Editing a nanobody against alpha-amylase type B

The target comes from the alpha-amylase type B isozyme of a flowering plant: MWPFPSDRVMQGYAYILTHPGTPCIFYDHFFDWGLKEEIDRLVSIRTRQGIHSESKLQIIEADADLYLAEIDSKVIVKLGPRYDVGHLIPGGFKVVAHGKDYAVWEKI

The starting design is a nanobody: QVQLQESGGGLVQAGGSLRLSCAASGSISGIALATWYRQAPGKQREWVATMLASGFTIYASSVEGRFTLSRDNAKNTVYLQMNSLKPEDTAVYYCNLISGKTQYWGQGTQVTVSS

In silico complex, binder last:
């Protein structure tokens, strides 16, 4: 089941492409919904950083309006509408992708 | 201390249905993420489905259209409705809830799908 509006689907891709597991990209999201560039960027980050099924997850903060986690000490993902999260990001990370209610950092 | 209890597993014939529950004991301010994993004997643990705090759900391609993830925030309980079960769905199913800075894991519940 993937019936959610297009403006929330990128949170799903930011989750699945940064987290352990086997991600799935749906044809419609990639070609028909104008999301190709954002999805490609996330795929590049996953590939570049070697995130895989046994990658380790560390929660920085998790609440109803923010999920912030570090994967393998290489990638940080933010999901949710809370703004101003910069003070929660450890030093040595730079933002490399963002969009509505998501952002991804990678270790410099 | 919050603890998780999975339930609802068991033996079912192919094509059947099961509903797994994952209940948190104690008070928890809100579930940011709820995830089910499964592990068959001799295999690596496999991601099954995740629900974000917004209610947006994401499923592994192997279960898409057959499994439905839901939750009851008042009871701090997450459900996995599993329909059209196949023998390849046989595994121990684990629940993972994330709230605050903590991941909570259950002990697992066995699902066995016979042909």
């Amino acid at each position: 089941m993937w019936p959610f509006p297009s403006d929330r689907v990128m949170q799903g891709y930011a989750y699945i492409l940064t987290h352990p597991g086997t991600p799935c990209i749906f044809y419609d999201h990639f070609f028909d919904w104008g999301l190709k560039e954002e999805i490609d960027r996330l795929v590049s980050i996953r590939t570049r950083q070697g995130i895989h099924s046994e990658s380790k997850l560390q929660i920085i903060e998790a609440d109803a309006d923010l999920y912030l986690a570090e994967i393998d000490s290489k990638v940080i993902v933010k999901l949710g509408p809370r703004y101003d999260v910069g003070h929660l990001i450890p030093g040595g990370f730079k933002v490399v992708a963002h969009g509505k209610d998501y952002a991804v950092w990678e270790k410099i | 201390q919050v603890q998780l209890q999975e339930s609802g597993g068991g033996l079912v014939q192919a094509g059947g249905s099961l509903r797994l529950s994952c209940a948190a004991s104690g008070s928890i301010s809100g579930i940011a993420l709820a995830t089910w994993y499964r592990q068959a004997p001799g295999k690596q643990r496999e991601w099954v489905a995740t629900m974000l705090a917004s209610g947006f759900t994401i499923y592994a391609s192997s279960v898409e259209g057959r499994f439905t993830l839901s939750r009851d925030n008042a009871k701090n309980t997450v459900y996995l409705q599993m329909n059209s079960l196949k023998p390849e769905d046989t595994a121990v199913y684990y629940c993972n809830l994330i709230s605050g800075k903590t991941q909570y894991w259950g002990q697992g519940t066995q699902v066995t799908v016979s042909s």

At the outset, the nanobody has no reliably modelled position on the target. Every structure and outcome here is a computed view of the interface, and none is a laboratory measurement. Each variant is built on the current lead, the best design so far, and compared with it. Residues are numbered sequentially along each chain, not by an antibody scheme.

1. With Lys101Trp, in CDR3, the binder is predicted to hold the target less firmly. A flexible, charged side chain becomes a large aromatic one, but neither version settles into a dependable pose, so contacts cannot explain the loss.

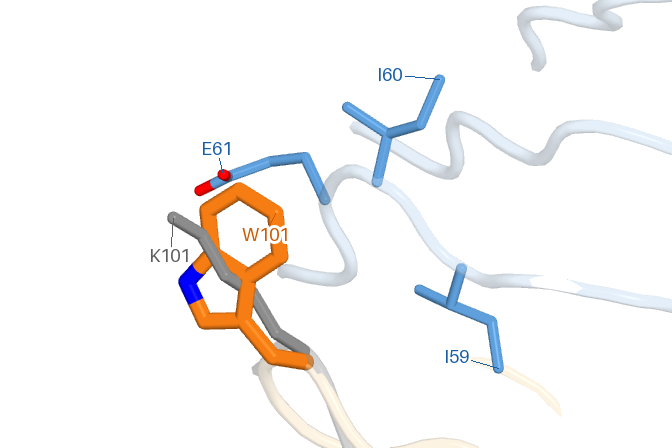
Lys101Trp with target Ile59, Ile60 and Glu61, showing the old side chain in gray, the new one in orange and target residues in blue. These views use one predicted model apiece and draw its polar contacts as dashes; only those that persist from model to model count as bonds in the text.

2. Ile98Met, also in CDR3, is expected to weaken binding. Methionine keeps the hydrophobic character and trades a branched side chain for a more flexible one. The binder's placement remains uncertain, leaving the cause unknown.

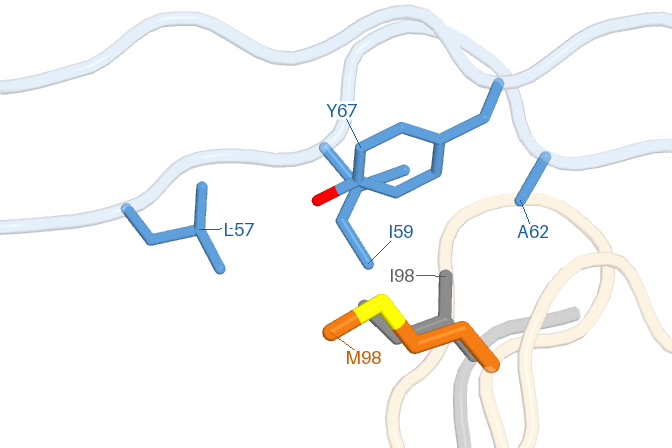
Ile98Met with target Leu57, Ile59, Ala62 and Tyr67.

3. The Ala32Trp variant, edited in CDR1, is modelled as a looser binder than the current lead. It adds considerable bulk, again without a trustworthy pose to interpret. The starting design remains the lead.

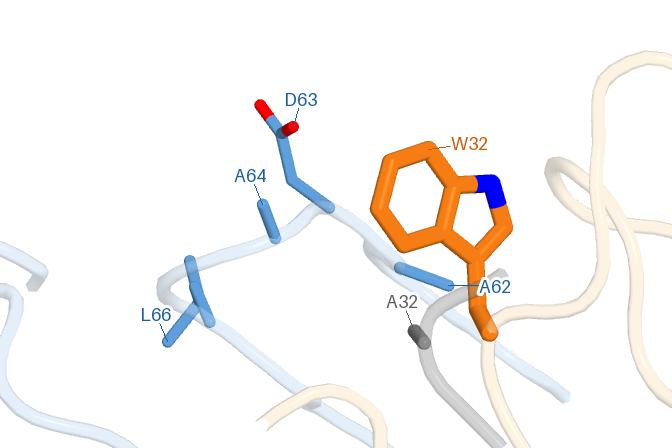
Ala32Trp with target Ala62, Asp63, Ala64 and Leu66.

4. With Ser54Trp, in CDR2, the binder is predicted to hold the target far more firmly. A defined pose emerges: Trp54 lies against target Asp65, Leu66, Leu79, Gly80 and Pro81 and hydrogen-bonds to target Gln11. Tryptophan combines a broad nonpolar face with a hydrogen-bond donor, which plausibly provides an anchor that little serine cannot. The edit is carried forward.

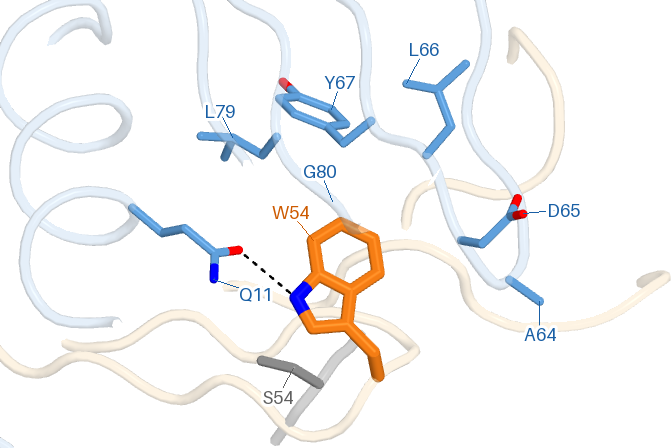
Ser54Trp with target Gln11, Ala64, Asp65, Leu66, Tyr67, Leu79 and Gly80.

5. Ala32Leu in CDR1 and Gly100Ser in CDR3 together are expected to weaken binding greatly. Leu32 meets target Ala62 and Asp63, as alanine does, but Ser100 loses glycine's backbone hydrogen bond to target Ala62. Binder Lys101 gains a salt bridge to target Glu61, while binder Tyr59 and Glu64 lose their links to target Trp2 and Met1, respectively. Crowding at 32 or a changed backbone at 100 could be responsible, and both edits are dropped.

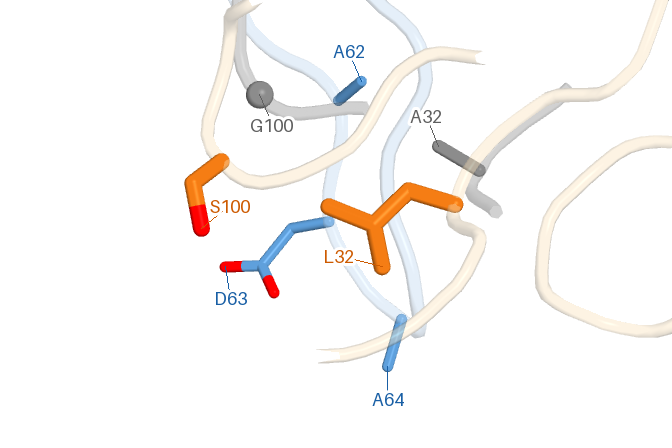
Ala32Leu and Gly100Ser with target Ala62, Asp63 and Ala64.

6. The variant combining Ile58Tyr in CDR2 with Ser99Gln in CDR3 is modelled as tighter than the current lead. Tyr58 keeps isoleucine's contacts with target Trp2, Phe4 and Gly12, exchanges target Tyr15 for Gln11, and adds a hydrogen bond to the backbone of target Arg8. Gln99 only grazes target Ala62, where serine has no lasting contact. Elsewhere, binder Leu33, Trp54 and Gln103 gain contacts, while Leu52 and Phe56 lose some. Tyrosine looks the likelier contributor, but this pairing cannot assign credit. Both edits are kept.

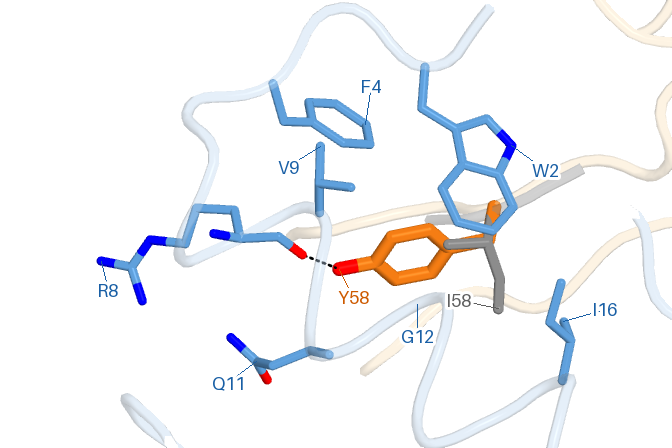
Ile58Tyr with target Trp2, Phe4, Arg8, Val9, Gln11, Gly12 and Ile16.

7. With Gly30Met in CDR1 and Phe56Met in CDR2, the binder is predicted to hold the target about as firmly. Met30 rests on target Ala64, whereas glycine only brushes target Asp63. Met56 keeps phenylalanine's contact with target Arg8 but loses target Phe4, and binder Leu52 settles against target Leu79. The changes may offset each other or simply matter little. Neither edit is kept.

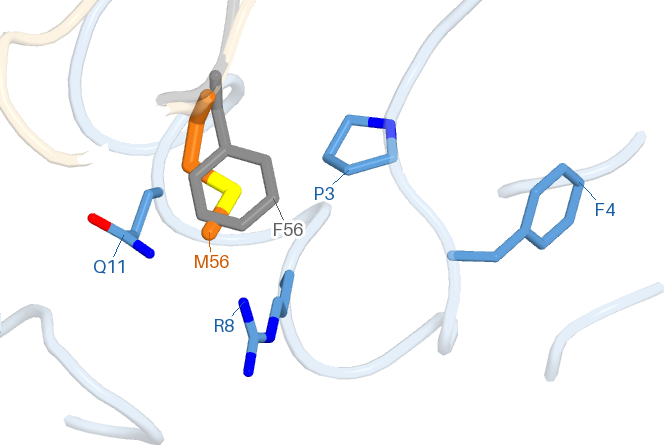
Phe56Met with target Pro3, Phe4, Arg8 and Gln11.

8. Leu52Phe, in CDR2, is expected to strengthen binding. Leucine only skims target Gln11 and Leu79, while phenylalanine sits against both and reaches target Tyr15. The larger, flat ring probably fills space that leucine leaves open. Binder Trp54 loses contact with target Ala64, and binder Tyr58 stops resting against target Gln11, though a hydrogen bond links that pair in the new lead. Phe52 is carried forward.

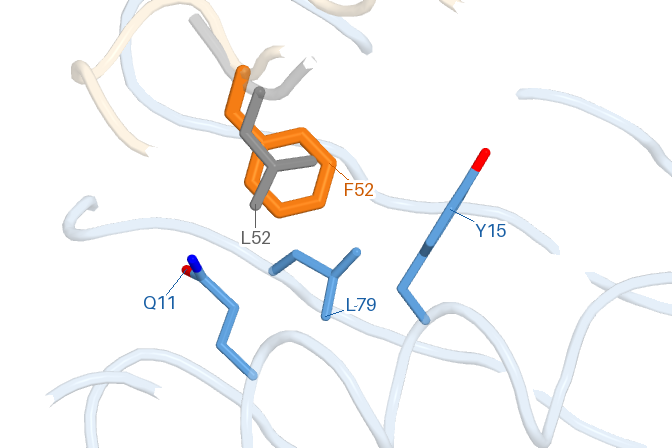
Leu52Phe with target Gln11, Tyr15 and Leu79.

9. The variant with Phe56Met alone is modelled as on par with the current lead. Phenylalanine lies against target Pro5 and Arg8, and methionine against target Phe4 and Arg8. Binder Phe52 loses its contact with target Gln11. An aromatic ring seems unnecessary at 56, but the lead stays as it is.

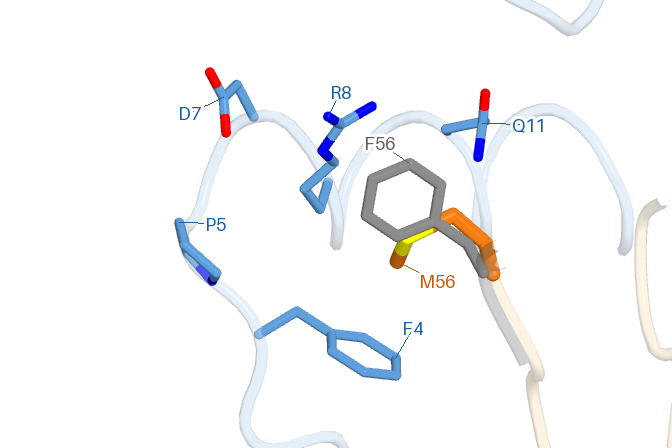
Phe56Met with target Phe4, Pro5, Asp7, Arg8 and Gln11.

10. With Phe56Asp, the binder is predicted to hold the target about as firmly. Aspartate replaces the ring's contacts with a salt bridge to target Arg8 and a hydrogen bond to target Gln11. Binder Phe52 shifts from target Gln11 to Tyr67, and binder Lys101 meets target Ile60. The new polar bonds may only repay the lost packing and the cost of drawing charges out of water. Position 56 appears tolerant, and phenylalanine stays.

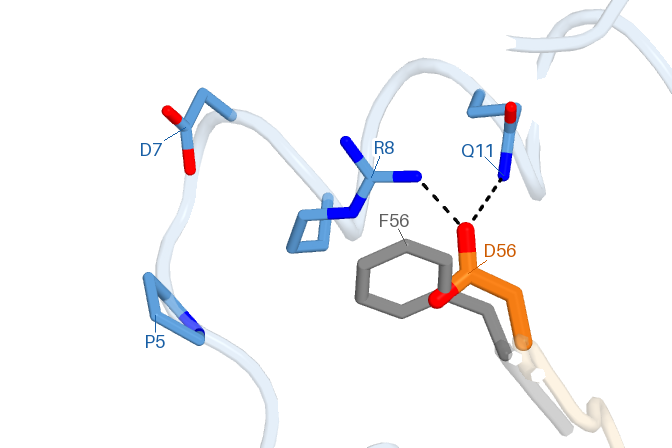
Phe56Asp with target Pro5, Asp7, Arg8 and Gln11.

11. Trp54Phe is expected to weaken binding. Phenylalanine still covers target Asp65, Leu66, Tyr67, Leu79, Gly80 and Pro81, but lacks tryptophan's ring NH and loses both the hydrogen bond and the contact with target Gln11. Binder Phe52 also leaves that glutamine for target Tyr67, binder Tyr58 loses its bond to the glutamine, and binder Ile98 parts from target Tyr67. Tryptophan's reach and donor group seem to help organize its neighbours, and it is retained.

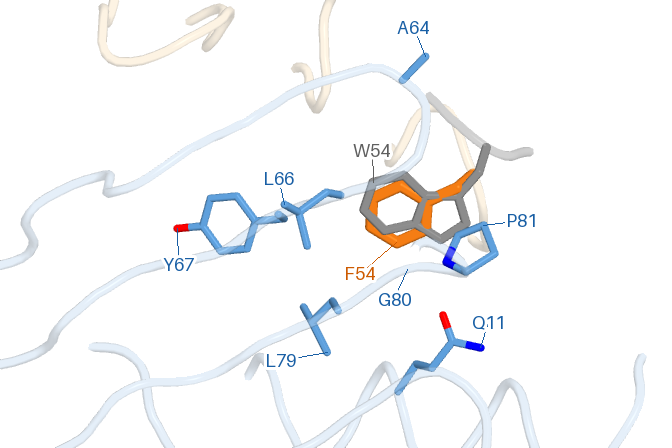
Trp54Phe with target Gln11, Ala64, Leu66, Tyr67, Leu79, Gly80 and Pro81.

12. The Ile98Val variant is modelled as level with the current lead. Valine is a carbon smaller but similarly branched, and it touches the same target residues, Ile59 and Tyr67. Either side chain seems sufficient for this hydrophobic patch, so isoleucine remains.

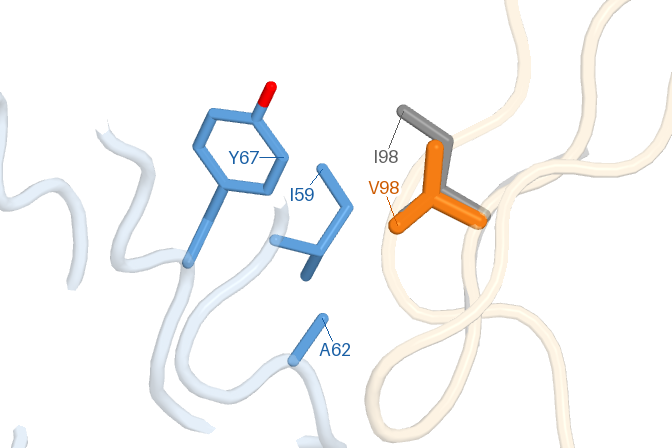
Ile98Val with target Ile59, Ala62 and Tyr67.

13. With Tyr58Ile, the binder is predicted to hold the target less firmly. Isoleucine keeps target Phe4 and reaches target Tyr15, but gives up target Pro5 and Gly12 and the hydrogen bonds to target Gln11 and the Arg8 backbone. Binder Phe56 gains a contact with target Gln11 as Phe52 loses one. Because this reversal leaves Gln99 in place, it shows that tyrosine itself helps in the model, probably through both ring and hydroxyl. Tyr58 stays.

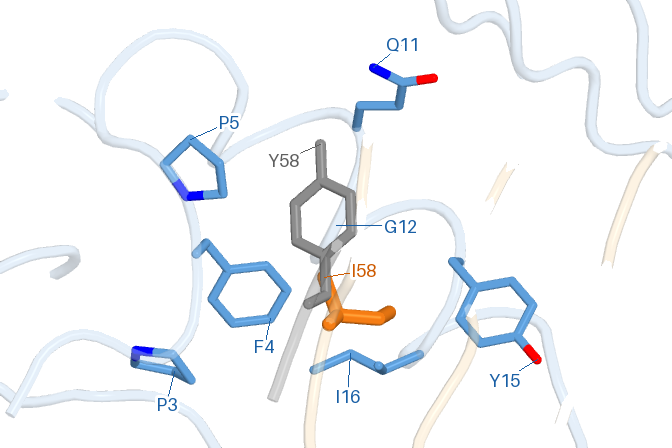
Tyr58Ile with target Pro3, Phe4, Pro5, Gln11, Gly12, Tyr15 and Ile16.

14. Ala53Gly and Tyr59His, both in CDR2, are expected to leave binding about unchanged. Without alanine's methyl group, Gly53 makes only slight contact with target Ala64. His59 loses tyrosine's backbone hydrogen bond to target Pro3 and merely brushes target Pro3, Phe4 and Phe26. Binder Trp54 gains a backbone hydrogen bond to target Ala64, which may compensate. Neither edit is adopted.

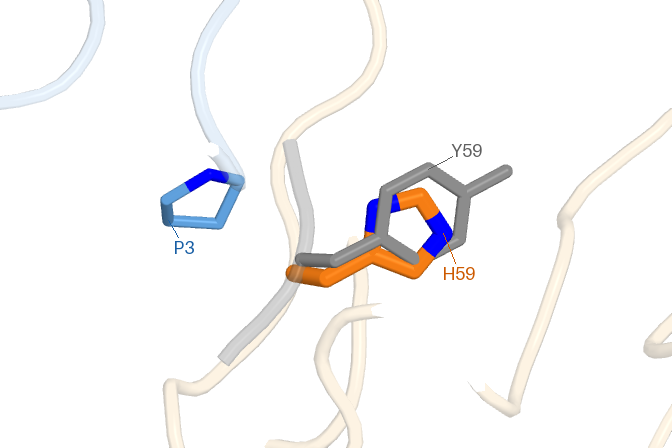
Tyr59His with target Pro3.

15. The Tyr58Ser variant is modelled as far looser than the current lead. Serine just grazes target Gly12, losing tyrosine's packing and its hydrogen bonds to target Arg8 and Gln11. Binder Thr50 lets go of target Tyr15, and binder Phe52 of target Gln11. New hydrogen bonds from binder Tyr37 and Gln44 to target Tyr15 and Thr22, respectively, do not make up the loss. A hydroxyl on so short a side chain apparently cannot reach tyrosine's partners, and serine lacks even isoleucine's bulk. The edit is dropped.

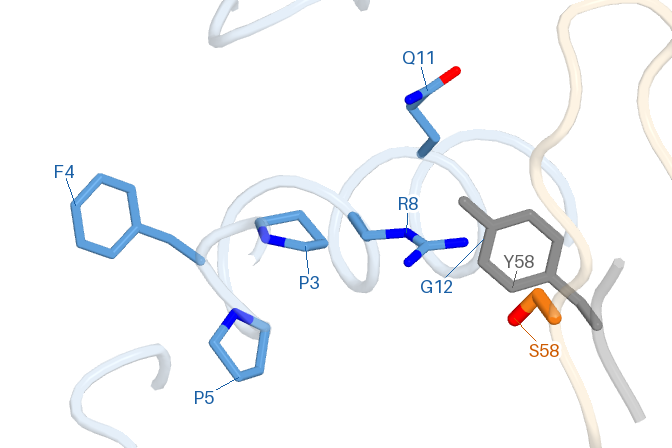
Tyr58Ser with target Pro3, Phe4, Pro5, Arg8, Gln11 and Gly12.

16. With Ala32Ile in CDR1 and Ile98Tyr in CDR3, the binder is predicted to hold the target far less firmly. Ile32 reaches nothing beyond alanine's partners, target Ala62 and Asp63, and Tyr98 keeps target Ile59 but loses Tyr67. Binder Phe52 and Tyr58 lose their links to target Gln11, and binder Glu64 leaves target Met1, while binder Phe52 and Phe56 pick up other contacts. Added bulk may nudge the nanobody out of position, though neither edit can be singled out. Both are dropped.

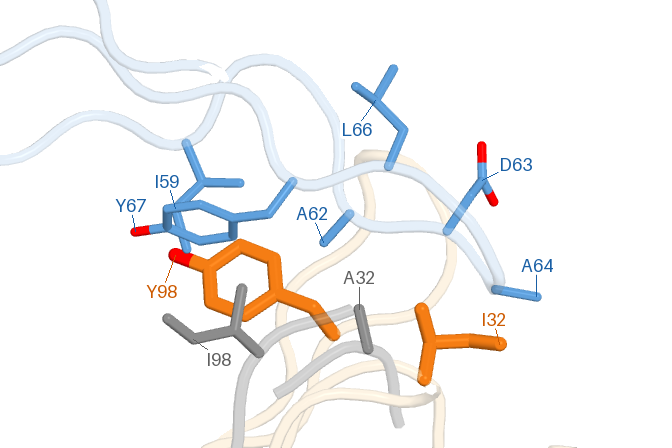
Ala32Ile and Ile98Tyr with target Ile59, Ala62, Asp63, Ala64, Leu66 and Tyr67.

The best design overall carries Leu52Phe, Ser54Trp, Ile58Tyr and Ser99Gln: QVQLQESGGGLVQAGGSLRLSCAASGSISGIALATWYRQAPGKQREWVATMFAWGFTYYASSVEGRFTLSRDNAKNTVYLQMNSLKPEDTAVYYCNLIQGKTQYWGQGTQVTVSS

It has a confidently modelled interface and is predicted to bind far better than the starting design.

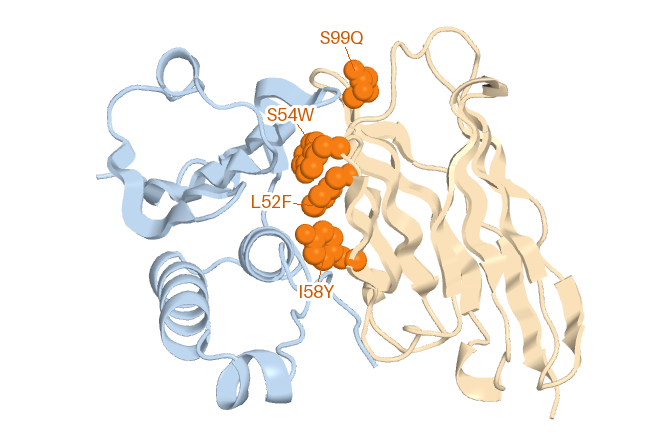
The whole final complex, with the target in pale blue, the binder in pale orange and the side chains that differ from the start as orange spheres.

For this target, the predictions favor an aromatic CDR2 gathered around target Gln11. Binder position 54 does best with tryptophan, which covers the surface around target Leu66, Tyr67 and Leu79 to Pro81 while hydrogen-bonding to Gln11. Position 58 favors tyrosine, whose ring meets target Phe4, Pro5 and Gly12 and whose hydroxyl suits the polar partners at Arg8 and Gln11. Position 52 prefers phenylalanine to leucine beside target Tyr15 and Leu79. Binder Leu33, Trp47 and Thr50 add contacts at target Tyr15, though their importance is untested.

Around this core, the predictions favor a compact, branched hydrophobe at binder position 98, against target Ile59 and Tyr67. Position 56 accepts phenylalanine, methionine or aspartate about equally, and the value of Gln99 is unresolved. Keeping binder Ala32 and Gly100 beside target Ala62 is the cautious choice, since every variant that enlarges either fares worse, although most of that evidence comes from paired edits. The clearest things to avoid are smaller side chains at 54 and 58, and assuming that a new salt bridge or hydrogen bond will by itself improve predicted binding.